# An antibody Fv against ribonuclease VapC

The starting design is an antibody Fv whose heavy and light variable domains sit across helices and loops of ribonuclease VapC, from candidate division MSBL1. All structures and binding outcomes described here come from computational prediction, not from measurement.

Target: MVLVDTTFIIDVMKRVPEAIDKAEELERSSEETRIPTPVIFELCEGIERSDHPIEKWEKVMRVLASFLEAPLNSKHAREAGRKSGRLIREGKALDPINVLIGGMATAEGEFLVTRDGDFERIPGVKVEGY

Starting design: VH: QVQLQQSGADLVRPGASVKLSCTASGFEVINFPIHWVKQRPEQGLEWIGRIRIKSGSIKYAPKFQDKATLTADTSSNTAYLQLSSLTSEDTAVYYCGRGAYIDSWGQGTTLTVSS VL: DIVMTQSQKLMSTSVGDRVSITCKASQIIDEVVAWYQQKPGQSPKPLIYLASERQTGVPDRFTGSGSGTDFTLTINNVQSDDLADYFCLQYYSYPYTFGAGTKLELK

This is the structural model for those sequences.
């Protein structure tokens, strides 16, 4: 299983060539690609804040239909909470949603496909870029 | 911390070939696209190409198709730019970088082709 | 190839001013543009991607705008540390192409 984050989904929707190439690579792979439910939260929030929410909803729903979901659970939340607490104590606080996604990736031992460099600062997260 | 460390300055003769290196730390080159960019004062920044090691996909700008060869060695976490049939036009600073919009850059390698 | 034109080669400004650097694409490239800062003797540093998104660690006085063919990097409250060359990049299609750059200097 491979997890994807909000930045990858946005780049696919905007047809960034490297994101499209990565998406095609993932489709040819035998591994399932899943969207963490905190990513769905970020996408929905971003759409409702945007200037063209109806158009963006249609486009996002098409992209989301291409992926299975990975639900956030208590195991993920505990792992993310421990990581967030350590980062805050070290003066390296990150966006809580990113730490939830990173906690999911580490708890399941899965790669996270992203362009967001913050994930490389979360201990134990394995990042695959595009 | 993400870092790209490039090989030191090089002085070569026309007609020779050279292989410039870009060693990553803080990430593995197999997991990111690696780009190469040429910089000259009069010509600005020119994209040479990029290599995606995991898929084997390599893209070149047309003007560099017969000049540049992109390779990598995952065991040393190093990407390479080989330049052939060197001329004075190849005198430049060469950068490596990673990611779709090149979000991290190496420090650059100065190549001088002296007649 | 997509040509990225930065019509202003040199801009002079004062600390505290607002500066706008423009970049025009030779065809529609949506928002698939990045902006870089380069100081003398240094490699380019990313500022903006997707026309308007700030790279992590970039001060909020740097803003990007535009879509289609016309793009702008705006620096509010210019600081002396902002003396640099500024380049746009289109990563919409291969080959990637850069603007020629705009040098920002203080009066």
């Amino acid at each position: 299983m491979v997890l994807v984050d909000t930045t990858f989904i946005i780049d696919v929707m905007k047809r960034v060539p490297e994101a499209i190439d990565k998406a095609e690579e993932l489709e040819r792979s035998s591994e399932e690609t899943r969207i963490p439910t905190p990513v769905i939260f970020e996408l929905c929030e971003g759409i409702e804040r945007s200037d063209h929410p109806i158009e963006k909803w249609e486009k996002v729903m098409r992209v989301l239909a291409s992926f299975l979901e990975a639900p956030l659970n208590s195991k993920h939340a505990r792992e993310a909470g421990r990581k967030s607490g350590r980062l805050i104590r070290e003066g390296k606080a990150l966006d809580p949603i990113n730490v939830l996604i990173g906690g999911m990736a580490t708890a399941e031992g899965e790669f996270l496909v992203t362009r967001d460099g913050d994930f490389e600062r979360i201990p134990g997260v394995k990042v695959e870029g595009y | 911390q993400v870092q790209l460390q490039q090989s030191g300055a090089d002085l070569v003769r026309p007609g020779a070939s050279v292989k410039l290196s870009c060693t990553a730390s803080g990430f593995e080159v197999i997991n990111f696209p690696i780009h190469w960019v040429k910089q000259r004062p009069e010509q600005g920044l020119e994209w040479i190409g990029r290599i995606r090691i995991k898929s084997g996909s390599i893209k070149y700008a047309p003007k560099f198709q017969d000049k540049a060869t992109l390779t990598a060695d995952t065991s040393s976490n190093t990407a390479y730019l080989q330049l052939s049939s060197l001329t004075s036009e190849d005198t430049a600073v060469y950068y490596c970088g990673r990611g779709a919009y090149i979000d991290s850059w190496g420090q650059g390698t100065t190549l001088t082709v002296s007649s | 190839d997509i040509v990225m034109t930065q019509s202003q080669k040199l801009m002079s400004t004062s600390v505290g001013d607002r500066v706008s650097i423009t970049c025009k694409a030779s065809q529609i490239i949506d928002e698939v543009v990045a902006w870089y800062q380069q100081k003398p003797g240094q490699s380019p540093k990313p500022l903006i991607y997707l026309a308007s998104e700030r790279q992590t660690g970039v001060p909020d006085r740097f803003t990007g705008s535009g879509s289609g063919t016309d793009f702008t990097l705006t620096i509010n409250n210019v600081q002396s540390d902002d003396l640099a060359d500024y380049f746009c990049l289109q990563y919409y299609s291969y080959p990637y192409t850069f603007g020629a750059g705009t040098k920002l200097e203080l009066k």

Antibody residues carry the prefix H: or L:, and target residues have none. Numbering is sequential along each chain and follows no antibody scheme.

The heavy chain covers the target's C-terminal stretch, where H:Asn31 makes a backbone hydrogen bond with Gly129, H:Phe32 lies against Val127 and Gly129, and H:Pro33 meets Tyr130. Salt bridges join H:Arg50 to Glu18 and Asp21, H:Arg52 to Glu18, H:Lys54 to Glu128, and H:Arg98 to Glu120. On the other side, L:Glu31 pairs with Lys14, L:Tyr91 and L:Tyr94 cover Val16 and Pro17, and both L:Tyr49 and H:Tyr101 rest on Arg115.

## The Lys14 flank and the centre around Glu18

The first design combines H:G26N with L:L50I, and predicted binding is reduced. H:Asn26 only grazes Glu120, as the glycine did, and L:Ile50 lies against Lys14 much like the leucine. H:Arg52 even gains contact with Tyr130. These contacts do not explain the decline.

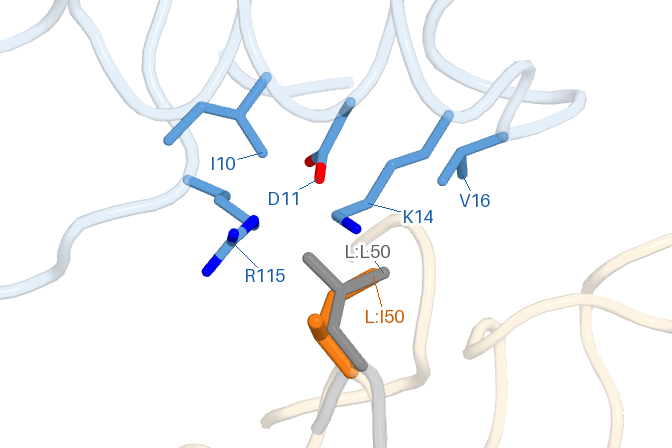
L:L50I beside Asp11, Lys14 and Arg115, with the old side chain in gray, the new one in orange and target residues in blue. Here and below, any dashes link polar atoms that lie close in one sampled model; some don't hold up in repeat predictions, and the text doesn't count them.

With H:A100R and L:Y94N, computed binding goes down sharply, and no reliable pose emerges. In the starting design, H:Ala100 of CDR-H3 fits against Glu18 and Tyr130, while L:Tyr94 covers Pro17 and hydrogen-bonds to Glu18. Arginine may be hard to accommodate despite the nearby acid, and asparagine probably cannot match the ring's reach. Either could be responsible.

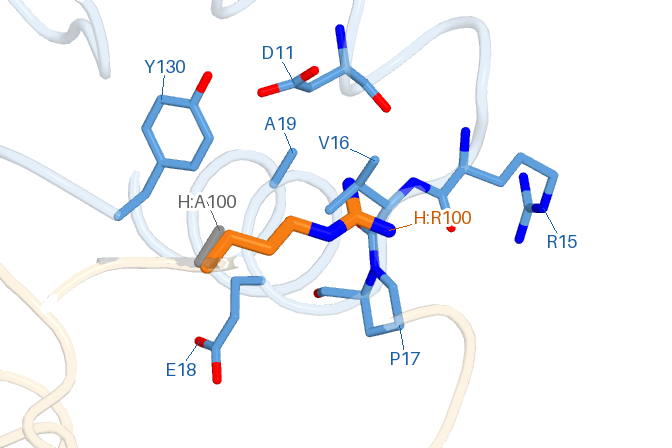
H:A100R, laid onto the earlier design's pose, near Val16, Glu18 and Tyr130.

The trio L:E31F, L:L50Y and L:Y94F is predicted to be severely damaging, again leaving the placement uncertain. Phenylalanine cannot reproduce the salt bridge from L:Glu31 to Lys14 or the hydrogen bond from L:Tyr94 to Glu18. Exchanging polar partners for plain rings, with another bulky ring beside Lys14, plausibly suits this charged surface poorly.

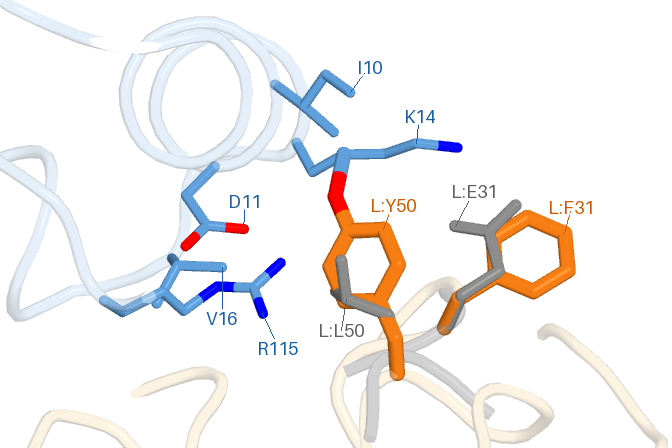
L:L50Y and L:E31F around Asp11, Lys14 and Val16.

Predicted affinity is lower for H:Y101F with L:L50V. H:Phe101 still lies on Arg115 and L:Val50 on Lys14, although H:Lys54 no longer presses against Glu128. Both replacements trim a side chain, removing a hydroxyl or a carbon, so a looser fit is possible, but the contacts reveal no clear cause.

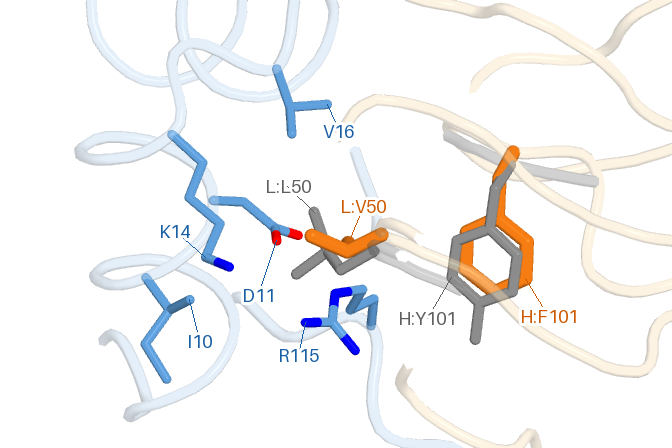
L:L50V and H:Y101F near Asp11, Lys14 and Arg115.

Pairing H:R50L with H:A100Q greatly reduces predicted binding and yields no trustworthy complex. H:Arg50 had bridged Glu18 and Asp21, and leucine offers these acids no charge. That is a likely cost, though glutamine in place of the compact H:Ala100 may also contribute. The starting design remains the best so far.

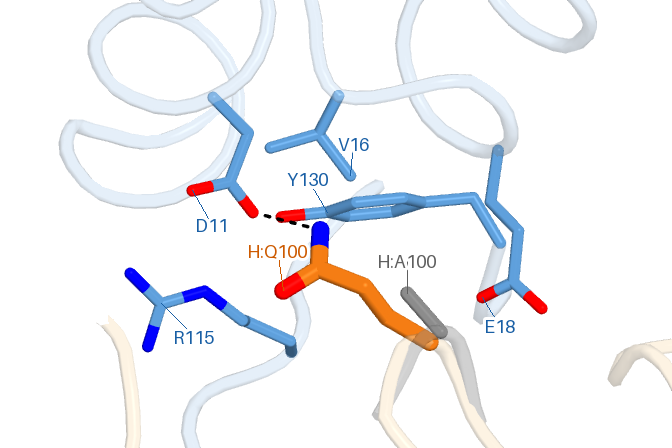
H:A100Q near Val16, Glu18 and Tyr130.

## The C-terminal strand and the acidic rim

For H:N31Y together with H:S57D, predicted binding is improved. H:Tyr31 keeps the backbone hydrogen bond to Gly129 and adds packing against Phe111 and Glu128, while H:Lys54 gives up its own packing on Glu128. H:Ser57 had no lasting contact, and the aspartate now sits near the like-charged Asp21. The ring's added surface is therefore the more plausible benefit, although the replacements are not separated. Both are carried forward in the new best design so far.

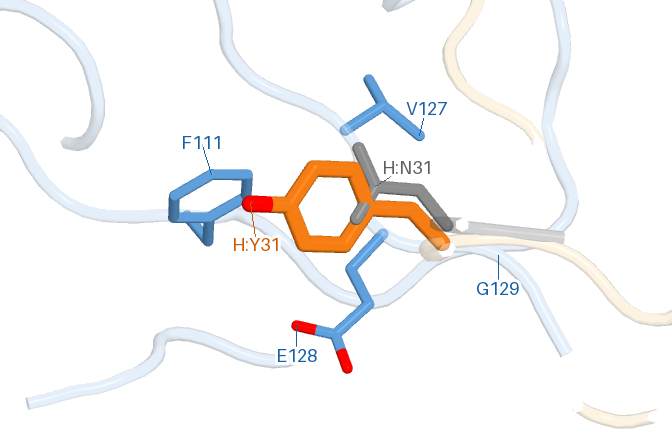
H:N31Y beside Phe111, Glu128 and Gly129.

Adding L:T56D and L:Y92M leaves predicted binding essentially unchanged. L:Thr56 had only brushed Asp118 and Arg121, and the aspartate lies near Asp116 and Asp118. L:Met92 skims Lys14, Arg15 and Pro17, where the tyrosine skimmed Pro17. H:Ser55 loses its packing on Glu25. Both replaced positions seem too peripheral to matter much, and neither change is kept.

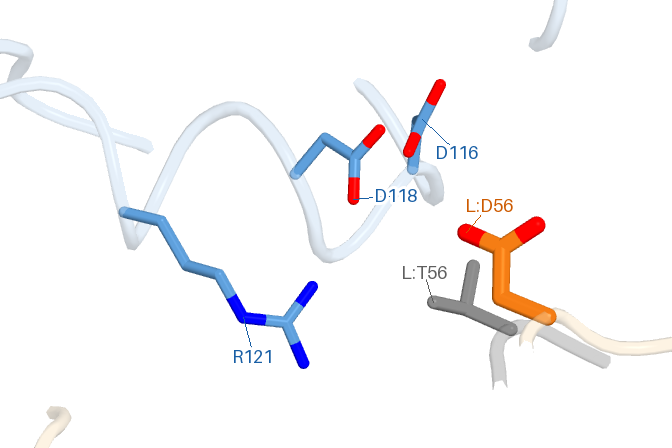
L:T56D near Asp116, Asp118 and Arg121.

Computed binding falls steeply with H:K54R and H:A100L. H:Arg54 preserves the salt bridge to Glu128 but comes close to the positive Lys22. H:Leu100 touches Val16 as well as Glu18 and Tyr130, yet the alanine's backbone hydrogen bond to Tyr130 disappears, as does the packing of H:Ser55 on Glu25. In this setting, the larger side chains may disturb the fit more than their extra contact repays.

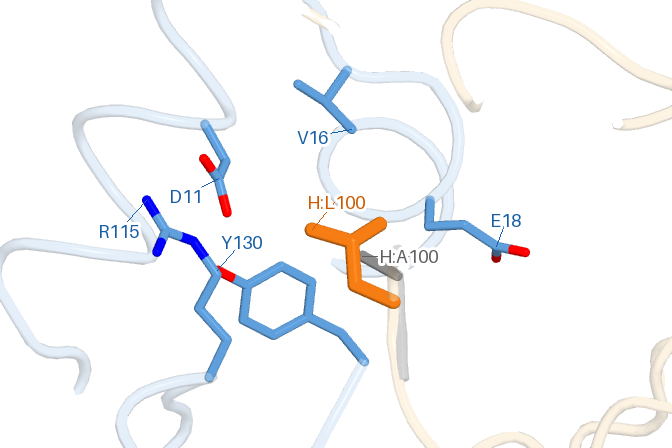
H:A100L among Val16, Glu18 and Tyr130.

The design bearing H:R98D and L:Y94N has far lower predicted affinity and no dependable pose. Aspartate reverses the charge that paired H:Arg98 with Glu120. Asparagine removes a tyrosine that, in the best design so far, covers Pro17 and hydrogen-bonds to Glu18 and Asp21. L:Y94N has now appeared in two heavy losses, but never alone.

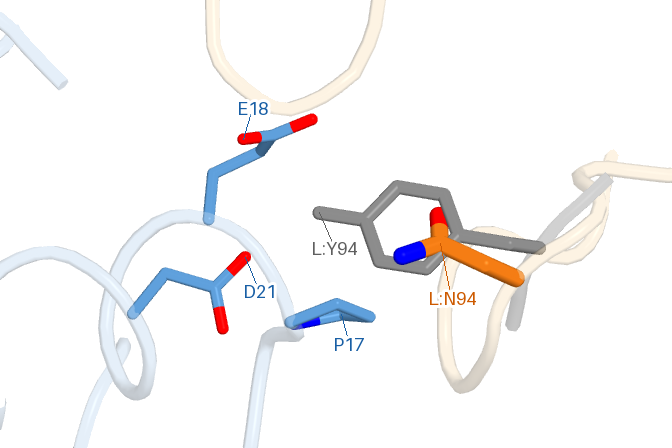
L:Y94N near Pro17, Glu18 and Asp21.

H:Y31F with L:V32L is predicted to be tolerated, with no clear gain, and is not adopted. H:Phe31 reproduces the tyrosine's contacts with Phe111, Glu128 and Gly129, suggesting that the hydroxyl is dispensable. L:Leu32 meets Val16 as the valine did, and H:Lys54 regains its packing on Glu128.

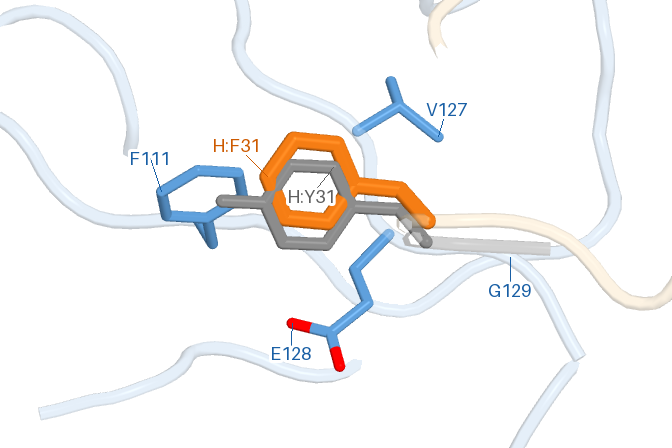
H:Y31F against Phe111, Glu128 and Gly129.

When H:Y31K accompanies H:S55K, computed binding goes down. Lysine might seem a natural partner for Glu128 and Glu25, but H:Lys31 and H:Lys55 merely lie against these respective acids without forming salt bridges. The Gly129 backbone bond survives, whereas position H:31 loses Phe111 and H:Phe32 loses Val127. The result is consistent with this patch favoring an aromatic ring.

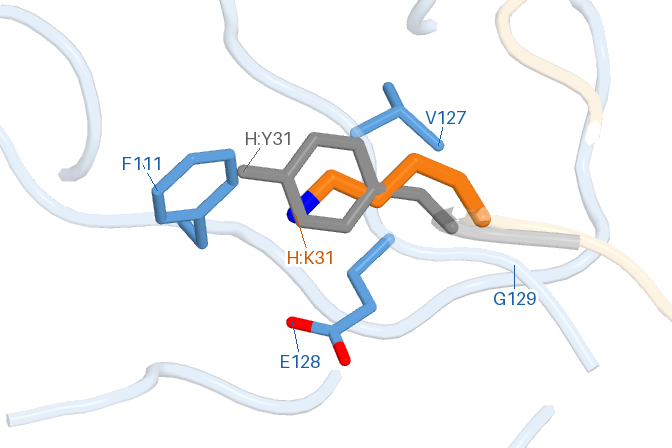
H:Y31K near Phe111, Val127 and Glu128.

## The light chain at Arg115

The combination of L:V32L and L:Y49T is predicted to be advantageous. L:Leu32 maintains contact with Val16. The framework residue L:Tyr49 had both packed against Arg115 and hydrogen-bonded to it, whereas threonine hardly reaches it. Instead, L:Glu53 forms a salt bridge with Arg115, perhaps because removing the ring makes room. The earlier neutral design containing L:V32L points toward L:Y49T as the cause, without isolating it. Both replacements enter the best design so far.

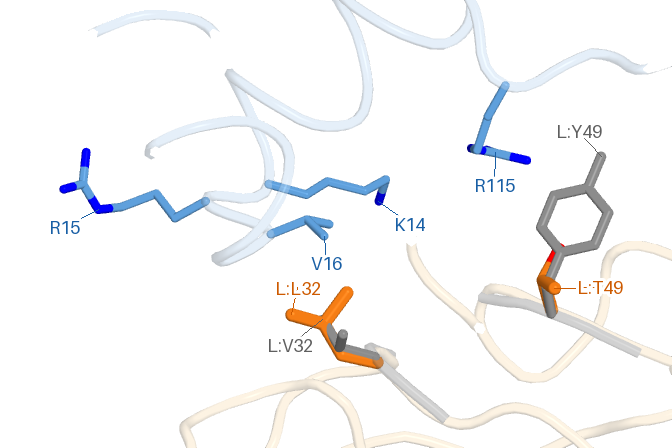
L:V32L and L:Y49T near Lys14, Val16 and Arg115.

Predicted binding is about the same after L:L50I, L:E53D and L:Y96P. The shorter L:Asp53 loses the Arg115 salt bridge, L:Pro96 lacks the tyrosine's hydrogen bond to Glu18, and H:Ala100 also leaves Glu18. Meanwhile, L:Ile50 settles against Lys14, which the leucine now only brushes, and H:Tyr101 gains a hydrogen bond to Asp11. Gains and losses may cancel, so the salt bridge appears dispensable. These changes are not retained.

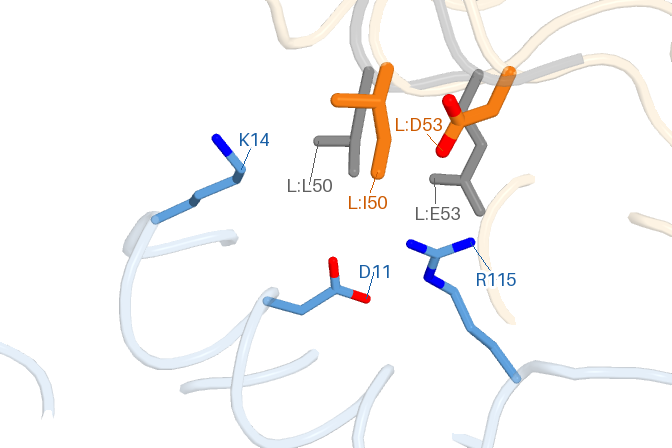
L:L50I and L:E53D near Asp11, Lys14 and Arg115.

L:L50K plus L:S93T gives lower predicted affinity. Where the leucine made only glancing contacts, L:Lys50 forms a salt bridge with Asp11 but also approaches Arg115. L:Thr93 stays at the edge of Pro17, like the serine. Repulsion, or the cost of partly burying a charge, may outweigh the new pairing.

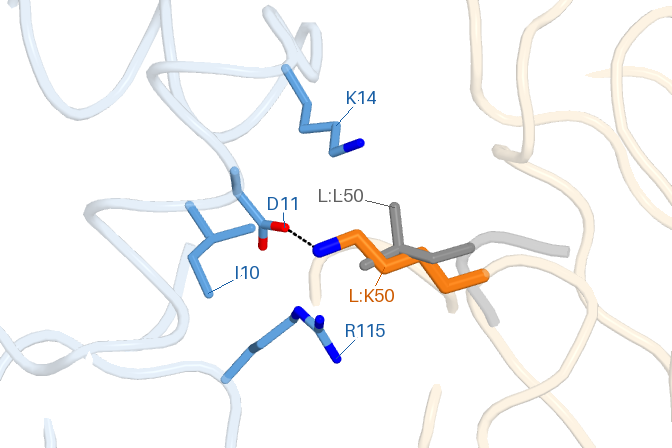
L:L50K among Asp11, Lys14 and Arg115.

## The CDR-H3 loop beside Tyr130

Three replacements in CDR-H3, H:G99E, H:A100L and H:I102P, raise computed binding. H:Glu99 lightly touches Thr114, Arg115, Gly129 and Tyr130, where glycine grazed only Tyr130. H:Leu100 has no stable target contact, giving up the alanine's hold on Glu18 and Tyr130, and position H:102 remains out of contact. Elsewhere, H:Pro33 gains Gly129 and L:Tyr96 gains Pro17, while H:Arg50 and L:Tyr94 lose packing on Glu18 and H:Lys54 nears Lys22.

Direct contacts explain little of this gain. Losing a glycine and adding a proline may reshape or stiffen the loop, which could be why the leucine now stays off the target, unlike in the earlier H:A100L design. All three are carried forward.

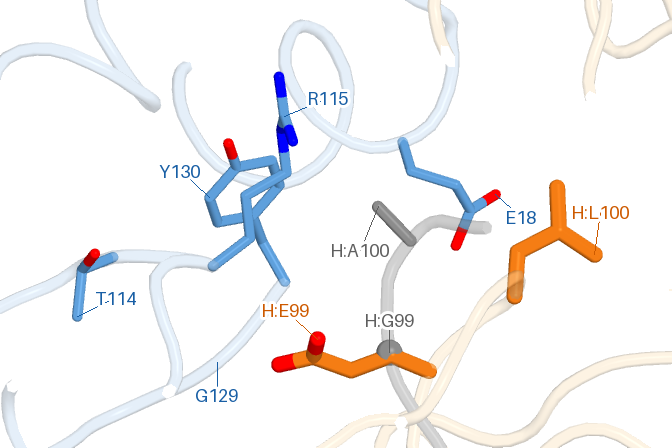
H:G99E and H:A100L near Glu18, Arg115 and Tyr130.

With H:S55T and H:E99S, predicted affinity holds roughly level, and the best design so far stands. H:Thr55 still lies against Glu25 but lacks the serine's hydrogen bond. H:Ser99 only brushes Tyr130, giving up the glutamate's other light contacts. Neither that hydrogen bond nor the charge at H:99 appears essential.

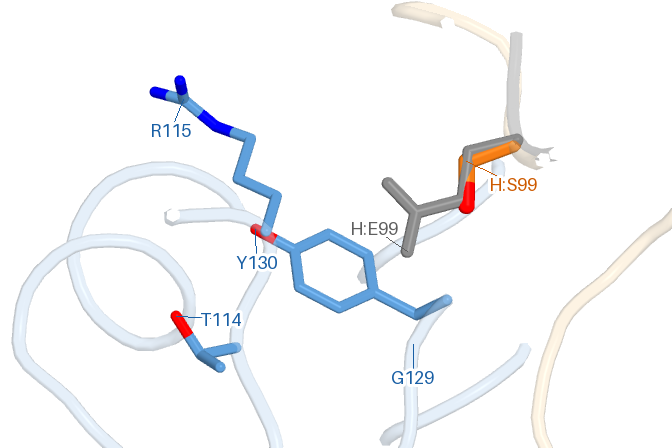
H:E99S near Thr114, Arg115 and Tyr130.

## The whole interface

The best design overall carries H:N31Y, H:S57D, H:G99E, H:A100L, H:I102P, L:V32L and L:Y49T. Its predicted binding is greatly improved over the start, and its interface is modelled with confidence.

Final design: VH: QVQLQQSGADLVRPGASVKLSCTASGFEVIYFPIHWVKQRPEQGLEWIGRIRIKSGDIKYAPKFQDKATLTADTSSNTAYLQLSSLTSEDTAVYYCGRELYPDSWGQGTTLTVSS VL: DIVMTQSQKLMSTSVGDRVSITCKASQIIDELVAWYQQKPGQSPKPLITLASERQTGVPDRFTGSGSGTDFTLTINNVQSDDLADYFCLQYYSYPYTFGAGTKLELK

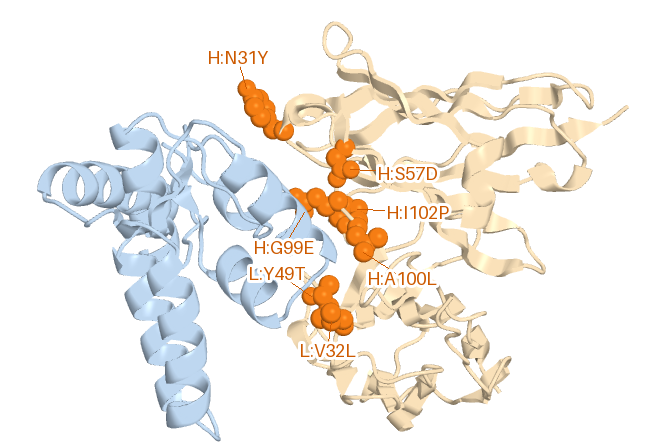
The whole final complex, with the target in pale blue, the binder in pale orange and side chains that differ from the start as orange spheres.

## What the target asks of a binder

The predictions favor positive side chains facing the target's acids: H:Arg50 and H:Arg52 at Glu18, with the former also reaching Asp21, H:Lys54 at Glu128, and H:Arg98 at Glu120. Opposite the basic residues, L:Glu31 pairs with Lys14 and L:Glu53 with Arg115, though the latter pairing can be traded for other contacts.

Around these charges, they favor tyrosine or phenylalanine at H:31, covering Phe111 while the backbone bonds to Gly129. H:Phe32 and H:Pro33 follow the same strand, L:Leu32 and L:Tyr91 cover Val16, L:Tyr96 meets Pro17 and Glu18, and H:Tyr101 rests on Arg115. An aliphatic residue at L:50 and a small one at L:49 suit this flank. In CDR-H3, leucine at H:100 is favored only alongside the neighboring loop changes.

The predictions argue against removing the charges at H:50, H:98 or L:31, replacing L:Tyr94, enlarging H:100 without accompanying loop changes, and adding lysine simply because an acid is nearby. Each caution rests on designs with several replacements, so individual contributions remain inferred.